Nanobody variants against a DnaA C-terminal domain protein

The target is the chromosomal replication initiator DnaA C-terminal domain-containing protein from Chloracidobacterium sp.

Target sequence: MLLLPFDADLLLNVIEQVFEMERENFFGSGKNKRIITAKEVFILIGKESGATITEMSRIVGLDQSNAGRRFDAARQKCKTDPEFESTWKKVQEQYKQRIALSHV

Starting nanobody, numbered sequentially along the chain: QVQLQESGGGLVQPGGSLRLSCAASGFTVSGTDLSWVRQAPGEGREWVSSIENSPGFPFYAKSVKGRFTIARDNVKNTLYLLMDSLKSDDTAVYYCAKVDHEGGGWTASWGQGTQVTVSS

Backbone model:
Amino acid sequence: MLLLPFDADLLLNVIEQVFEMERENFFGSGKNKRIITAKEVFILIGKESGATITEMSRIVGLDQSNAGRRFDAARQKCKTDPEFESTWKKVQEQYKQRIALSHV
Amino acid sequence: QVQLQESGGGLVQPGGSLRLSCAASGFTVSGTDLSWVRQAPGEGREWVSSIENSPGFPFYAKSVKGRFTIARDNVKNTLYLLMDSLKSDDTAVYYCAKVDHEGGGWTASWGQGTQVTVSS
């Protein structure tokens, strides 16, 4: 088994497909619930994959303190929000499969 | 024992169509996520499409969306890739793949591949 590096571009591709959103909307400063949820799923999976909060904050366009709060919120949502958990698992599964297929 | 066997490749002109097949044994296609991956000469492997286990939500790479369709036949235990509007950039060996998550790791099973060549 090989340790797989974090691939932000691949994860963004999965998020675009699952959330049915364009990448430009993900980088925007909007506070739309769908965009916030997408950023939270991105941060949760990025941290799980070994990325730092510093790296995540740069990609999602938040300062480090805000990115940390989004990570904490995402972890709580996994415990308390079945729709968030389902969406997160769908993105996680698709990302993990594609990253594994890229490094075989 | 998991086995995957791709077929249906060939030589086609730009704009043409092909249907690739992946015969599976050792597991049921309805109960697992399956993918198509391709590799052009001198390049790394590129993910093309995936289909989830039942009910079978499909995913496509941007380069093939709208032109390719992934499907499975649970009776024949076979995965398909229907390719329309083929371009020279689609030239590659196409592989059917199954990814398993066991023991904290990911492993992939592959077939031998089938060659698709798009040339005028």

Every structure and outcome here reflects how a prediction model sees the interface, and none comes from a lab measurement.

Round 1. What does F57→L do in the nanobody's CDR2? Result: The change is predicted to destabilize the complex strongly. F57 has no consistent target partner in the starting design, yet with leucine the model cannot place the nanobody reliably. The contacts do not explain so large a loss, and F57 stays.

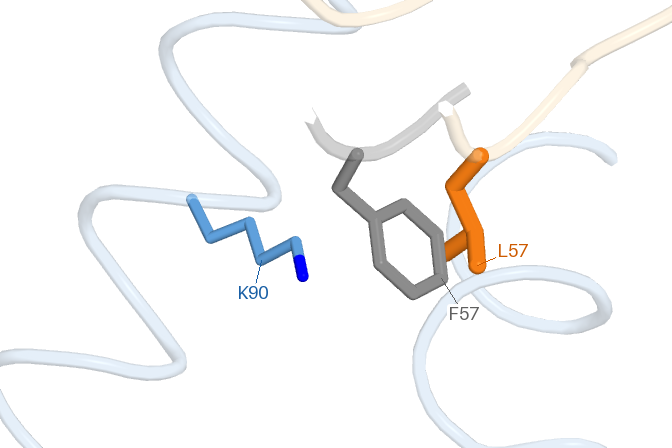
F57→L beside target K90, with the old side chain in gray, the new one in orange and the target in blue. These views use one predicted model apiece and draw its polar contacts as dashes; a bond that most other predictions lack is treated as absent in the text.

Round 2. What happens when S35→I in CDR1 is paired with V99→T in CDR3? Result: A large destabilization is predicted, and both are dropped. Nanobody S35 grazes target Q97 and L101, while V99 rests against them. The variant has no dependable binding geometry. Isoleucine may crowd this spot, or threonine may be too polar beside the target's leucine, but the effects cannot be separated.

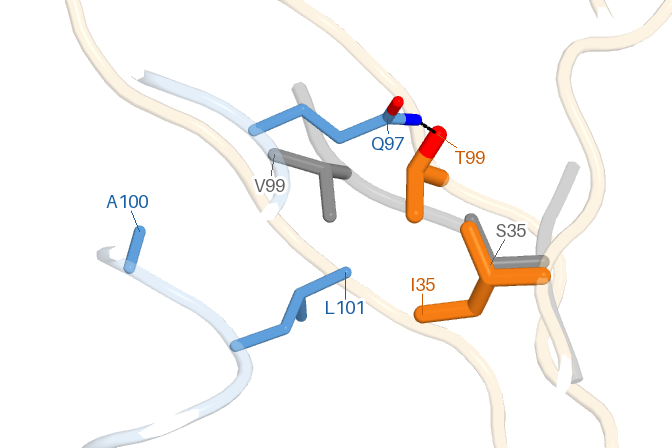
S35→I and V99→T with target Q97, A100 and L101.

Round 3. How does a polar side chain fare in CDR2, with F57→Q? Result: Predicted stability is about the same, so F57 remains. Unlike the ring, glutamine hydrogen bonds to target K90 and the backbone of target Q17. Other contacts shift, and nanobody K62 loses its salt bridge to target E16, so gains and losses may cancel.

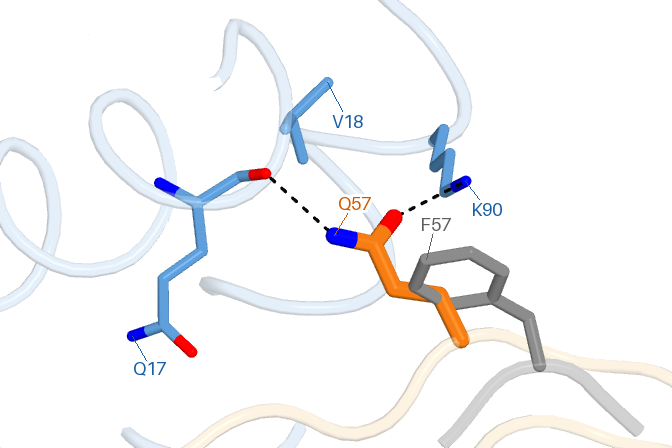
F57→Q with target Q17, V18 and K90.

Round 4. What about F59→N, a little further along CDR2? Result: This is predicted to destabilize the complex severely and is set aside. Nanobody F59 lies against Q17, V18 and Q94 on the target's helices, whereas the asparagine variant cannot be positioned with confidence. A short amide probably cannot cover the surface that the ring does.

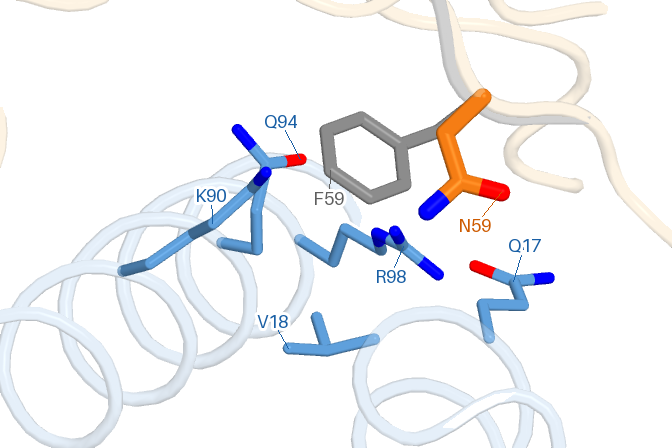
F59→N, laid onto the earlier design's pose, with target Q17, V18, K90, Q94 and R98.

Round 5. And a hydrophobic replacement, F59→V? Result: Valine, too, is predicted to destabilize the complex greatly. No trustworthy arrangement replaces the ring's packing on target Q17, V18 and Q94. Hydrophobicity alone seems insufficient without phenylalanine's size and flat face, and F59 is kept.

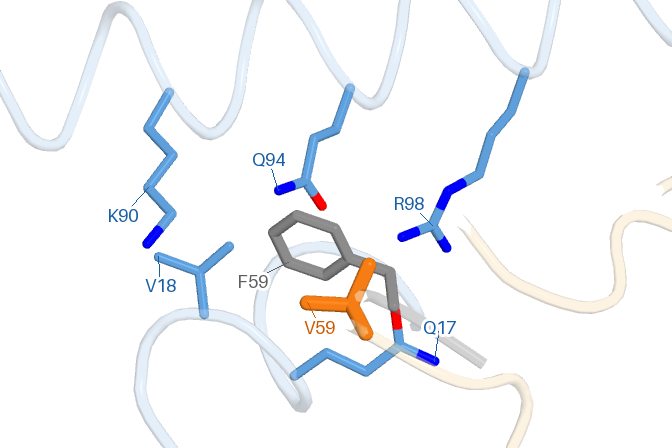
F59→V among target Q17, V18, K90, Q94 and R98.

Round 6. What comes of D33→S in CDR1? Result: The change is predicted to stabilize the complex, giving a new best design so far. Aspartate hydrogen bonds to target Q97 but sits near the similarly charged target E93. Serine gives up the bond while still touching Q97, so relief of charge repulsion is a likely benefit. Among other shifts, nanobody S50 gains a hydrogen bond to target Q94, and F57 settles against target Q17.

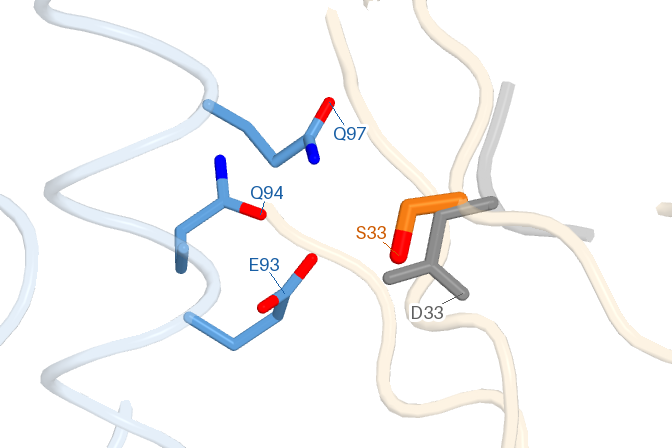
D33→S with target E93, Q94 and Q97.

Round 7. How does the design respond to N53→G in CDR2? Result: Glycine is predicted to stabilize the complex and is carried forward. Neither residue keeps a regular contact with the target, so contacts offer no explanation. Glycine's backbone freedom may let the loop take a more suitable shape.

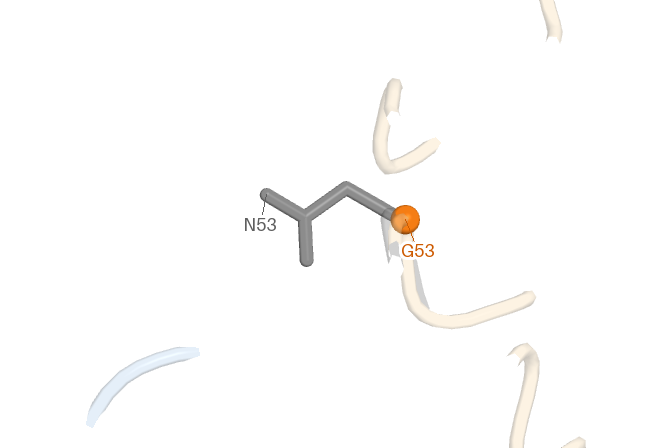
N53→G, with no target residue close enough to draw.

Round 8. What does F59→S do in this updated CDR2? Result: The model predicts a sharp destabilization, and the change is discarded. With the ring gone from target Q17, V18 and Q94, the nanobody's placement becomes uncertain. Serine is probably too small to fill the space.

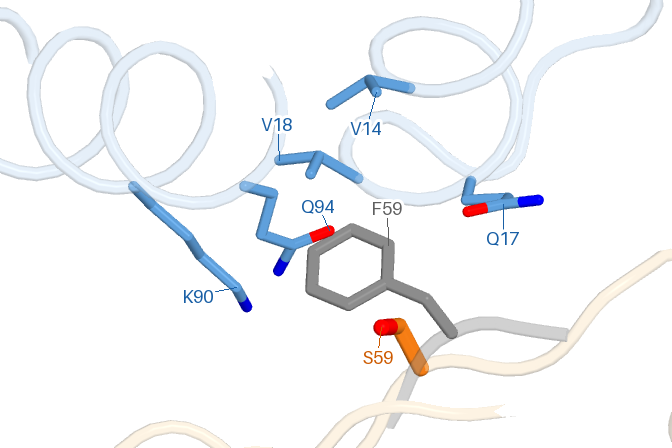
F59→S with target V14, Q17, V18, K90 and Q94.

Round 9. What if F57→R in CDR2 comes with V99→I in CDR3? Result: Together they are predicted to destabilize the complex heavily, so neither is kept. By now nanobody F57 leans on target Q17, V18 and K90, and V99 on target Q97 and L101. The variant yields no reliable interface. Arginine might repel K90 or isoleucine might fit poorly, but neither can be singled out.

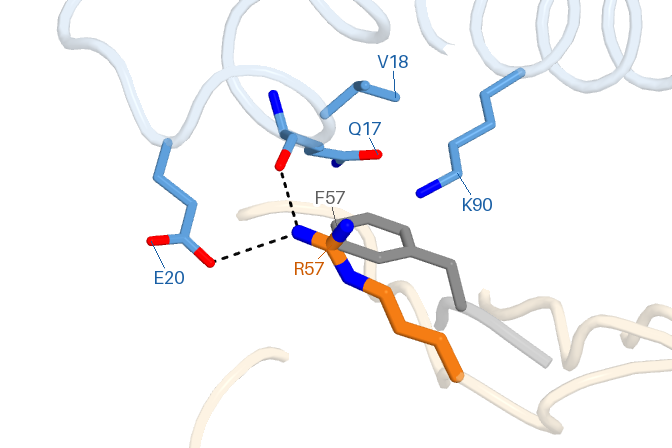
F57→R with target Q17, V18, E20 and K90.

Round 10. How does F57→V fare alone? Result: Strong destabilization is predicted, and F57 stays. Phenylalanine spans target Q17, V18 and K90, while the valine variant has no convincing docked position. A short, branched side chain may lack the reach that phenylalanine and glutamine offer.

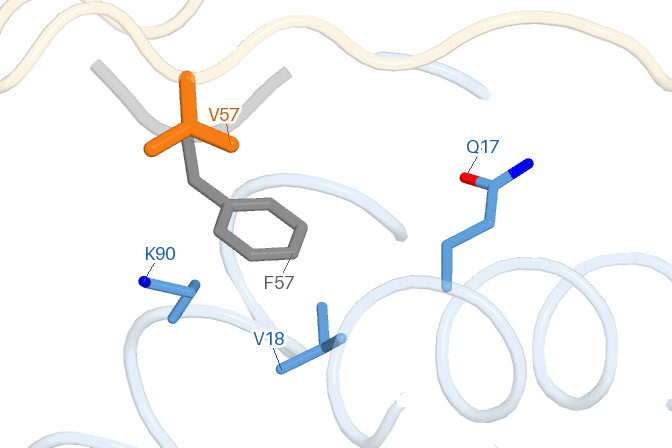
F57→V with target Q17, V18 and K90.

Round 11. What follows from P55→D in CDR2? Result: It is predicted to stabilize the complex and joins the best design so far. Proline has no lasting target contact, whereas aspartate forms a salt bridge with target K90. Nanobody E52 also comes to rest on target E93. The benefit could come from the charge pair, or simply from exchanging a rigid proline for a small polar residue.

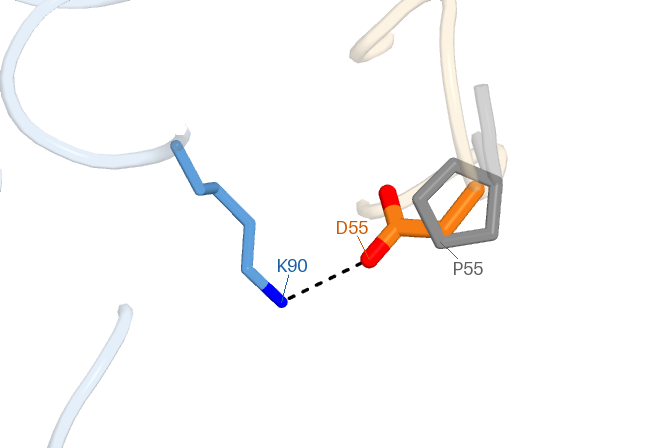
P55→D beside target K90.

Round 12. What is the effect of W106→T in CDR3? Result: The complex is predicted to be about as stable as before, and W106 is retained. Tryptophan covers target K96 and A100, while threonine reaches only A100. Nanobody H101 and V99 pick up contacts with target K96 and A100 respectively, which may compensate for the missing ring.

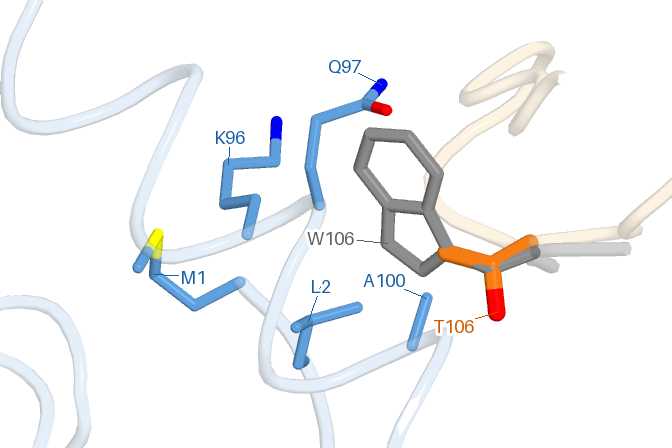
W106→T with target M1, L2, K96, Q97 and A100.

Round 13. What happens back in CDR2 with D55→S? Result: Predicted stability hardly moves, and D55 stays. The salt bridge disappears, and serine only brushes target K90. This suggests that the gain in round 11 owes more to replacing proline than to adding a charge.

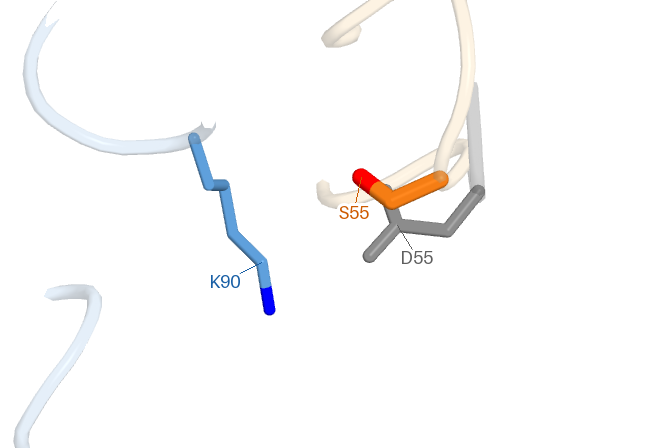
D55→S beside target K90.

Round 14. How do E52→A in CDR2 and A108→I in CDR3 fare together? Result: The pair is predicted to stabilize the complex, and both are carried forward. Alanine at 52 keeps glutamate's contact with target K90 but drops the one with E93, removing an acid from beside an acid. At 108, alanine's contact with target V104 gives way to isoleucine's with A100 and L101, while nanobody framework residues V37 and R45 meet target L101 and V104 respectively. Less repulsion and fuller hydrophobic packing are both plausible, though neither change is tested alone.

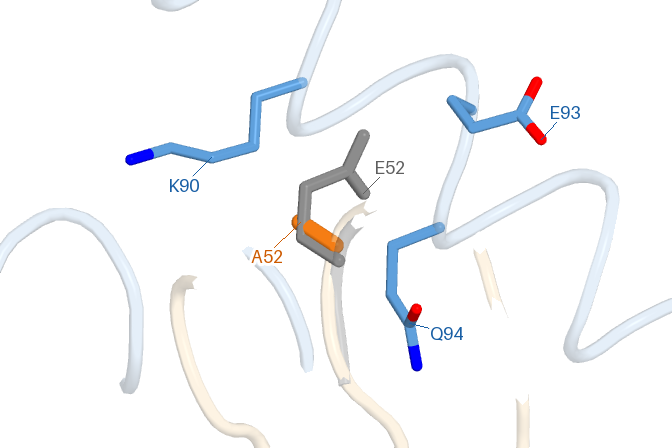
E52→A with target K90, E93 and Q94.

Round 15. What does F57→L do on this background? Result: Leucine is predicted to destabilize the complex, less drastically than in round 1, and is not kept. It holds on to target V18 and K90 but loses the ring's contact with Q17, and nanobody F59 slips off target V14. Leucine seems to offer Q17 neither phenylalanine's broad face nor glutamine's hydrogen bonding.

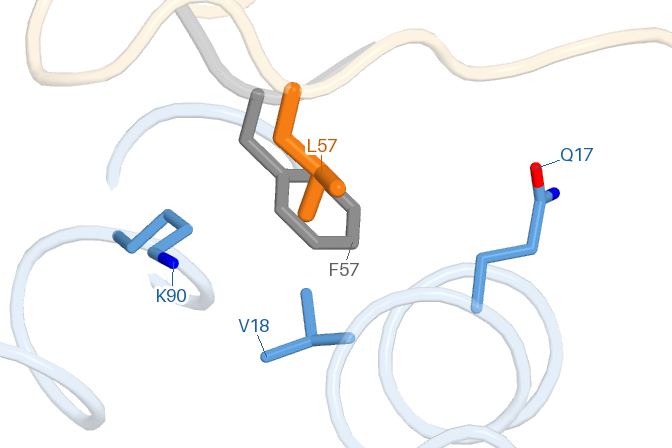
F57→L with target Q17, V18 and K90.

Round 16. And how does F59→S fare now? Result: Once more, it is predicted to destabilize the complex strongly. The ring sits against target V14, Q17, V18 and Q94, whereas serine merely skims Q17 and Q94. New hydrogen bonds from nanobody S33 and the CDR2 backbone to target E93 apparently cannot make up for that packing, so F59 remains.

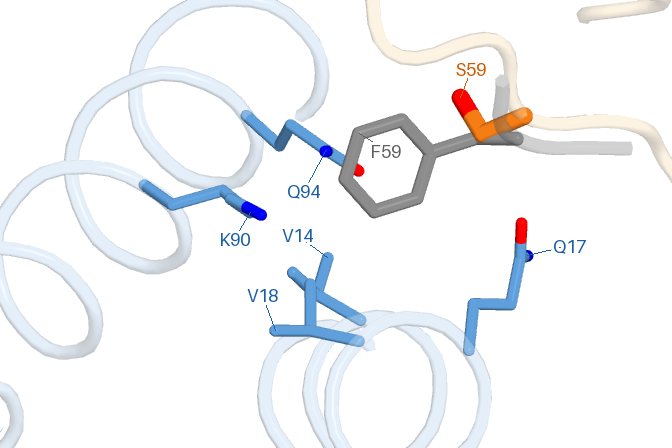
F59→S among target V14, Q17, V18, K90 and Q94.

Round 17. What does H101→Q do in the nanobody's CDR3? Result: The prediction is essentially unchanged, and histidine stays. It lies against target K96 and hydrogen bonds to its backbone, while glutamine scarcely reaches that residue. These contacts appear to contribute little.

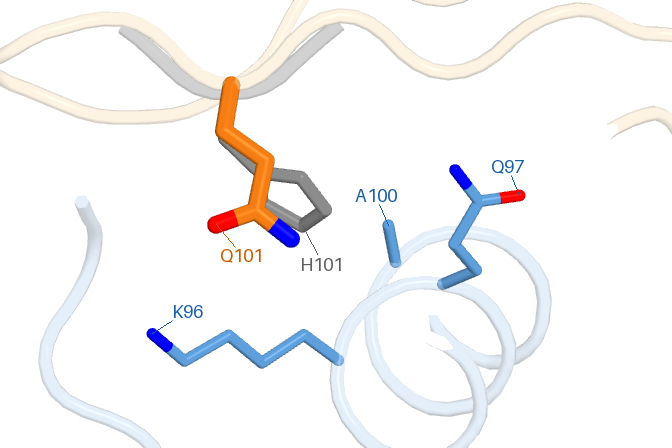
H101→Q with target K96, Q97 and A100.

Round 18. What comes of P58→R, between the CDR2 phenylalanines? Result: It is predicted neither to stabilize nor to destabilize the complex appreciably, so P58 is kept. Proline and arginine each make only glancing contact with target Q17, which may be why such different side chains are tolerated.

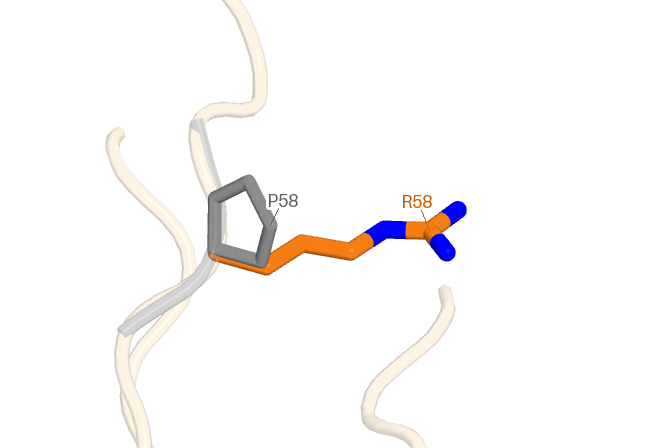
P58→R, with no target residue near enough to show.

Round 19. What about A97→V at the base of the nanobody's CDR3? Result: Predicted stability holds level, and alanine stays. Valine turns a faint contact with target L101 into real packing, but nanobody W110 loses its own contact with that leucine. One may simply substitute for the other.

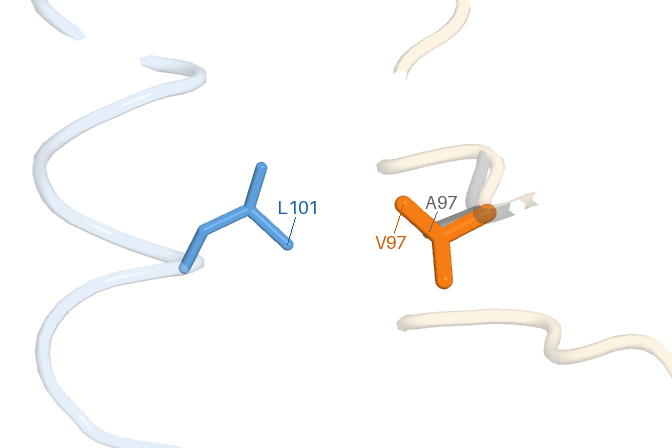
A97→V beside target L101.

The best design overall comes from round 14. It carries D33→S, E52→A, N53→G, P55→D and A108→I, and is predicted to form a far more stable complex than the start, with a confidently modelled interface.

Final sequence: QVQLQESGGGLVQPGGSLRLSCAASGFTVSGTSLSWVRQAPGEGREWVSSIAGSDGFPFYAKSVKGRFTIARDNVKNTLYLLMDSLKSDDTAVYYCAKVDHEGGGWTISWGQGTQVTVSS

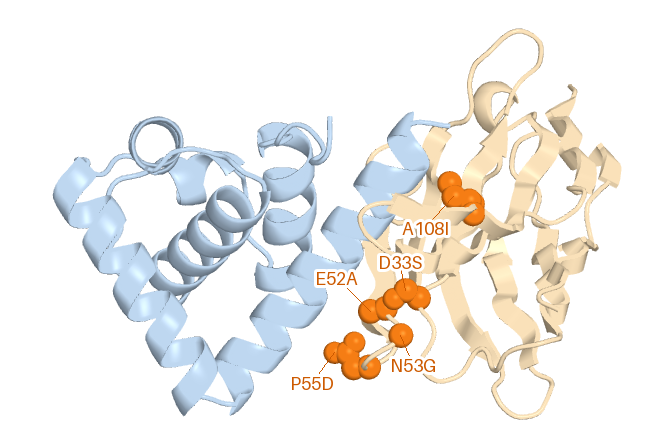
The whole final complex, with the target in pale blue, the nanobody in pale orange and the side chains that differ from the start as orange spheres.

So what does this target want from a binder? Above all, the predictions favor phenylalanine at nanobody position 59, against target V14, Q17, V18 and Q94. They also favor phenylalanine at 57, across target Q17, V18 and K90, although glutamine does about as well in the starting design.

Around target A100, L101 and V104, the favored design presents hydrophobic side chains from nanobody V37, V99, I108 and W110. Near target E93, it has small, uncharged residues at 33 and 52, with the caveat that the changes at 52 and 108 are only supported as a pair. The predictions also prefer glycine at nanobody position 53 and aspartate or serine over proline at 55, while 58, 97, 101 and 106 tolerate the replacements tried.

On the nanobody, the predictions argue against smaller side chains at 59, leucine or valine at 57, and an acid at 33 beside target E93. They also disfavor pairing S35→I with V99→T, or F57→R with V99→I.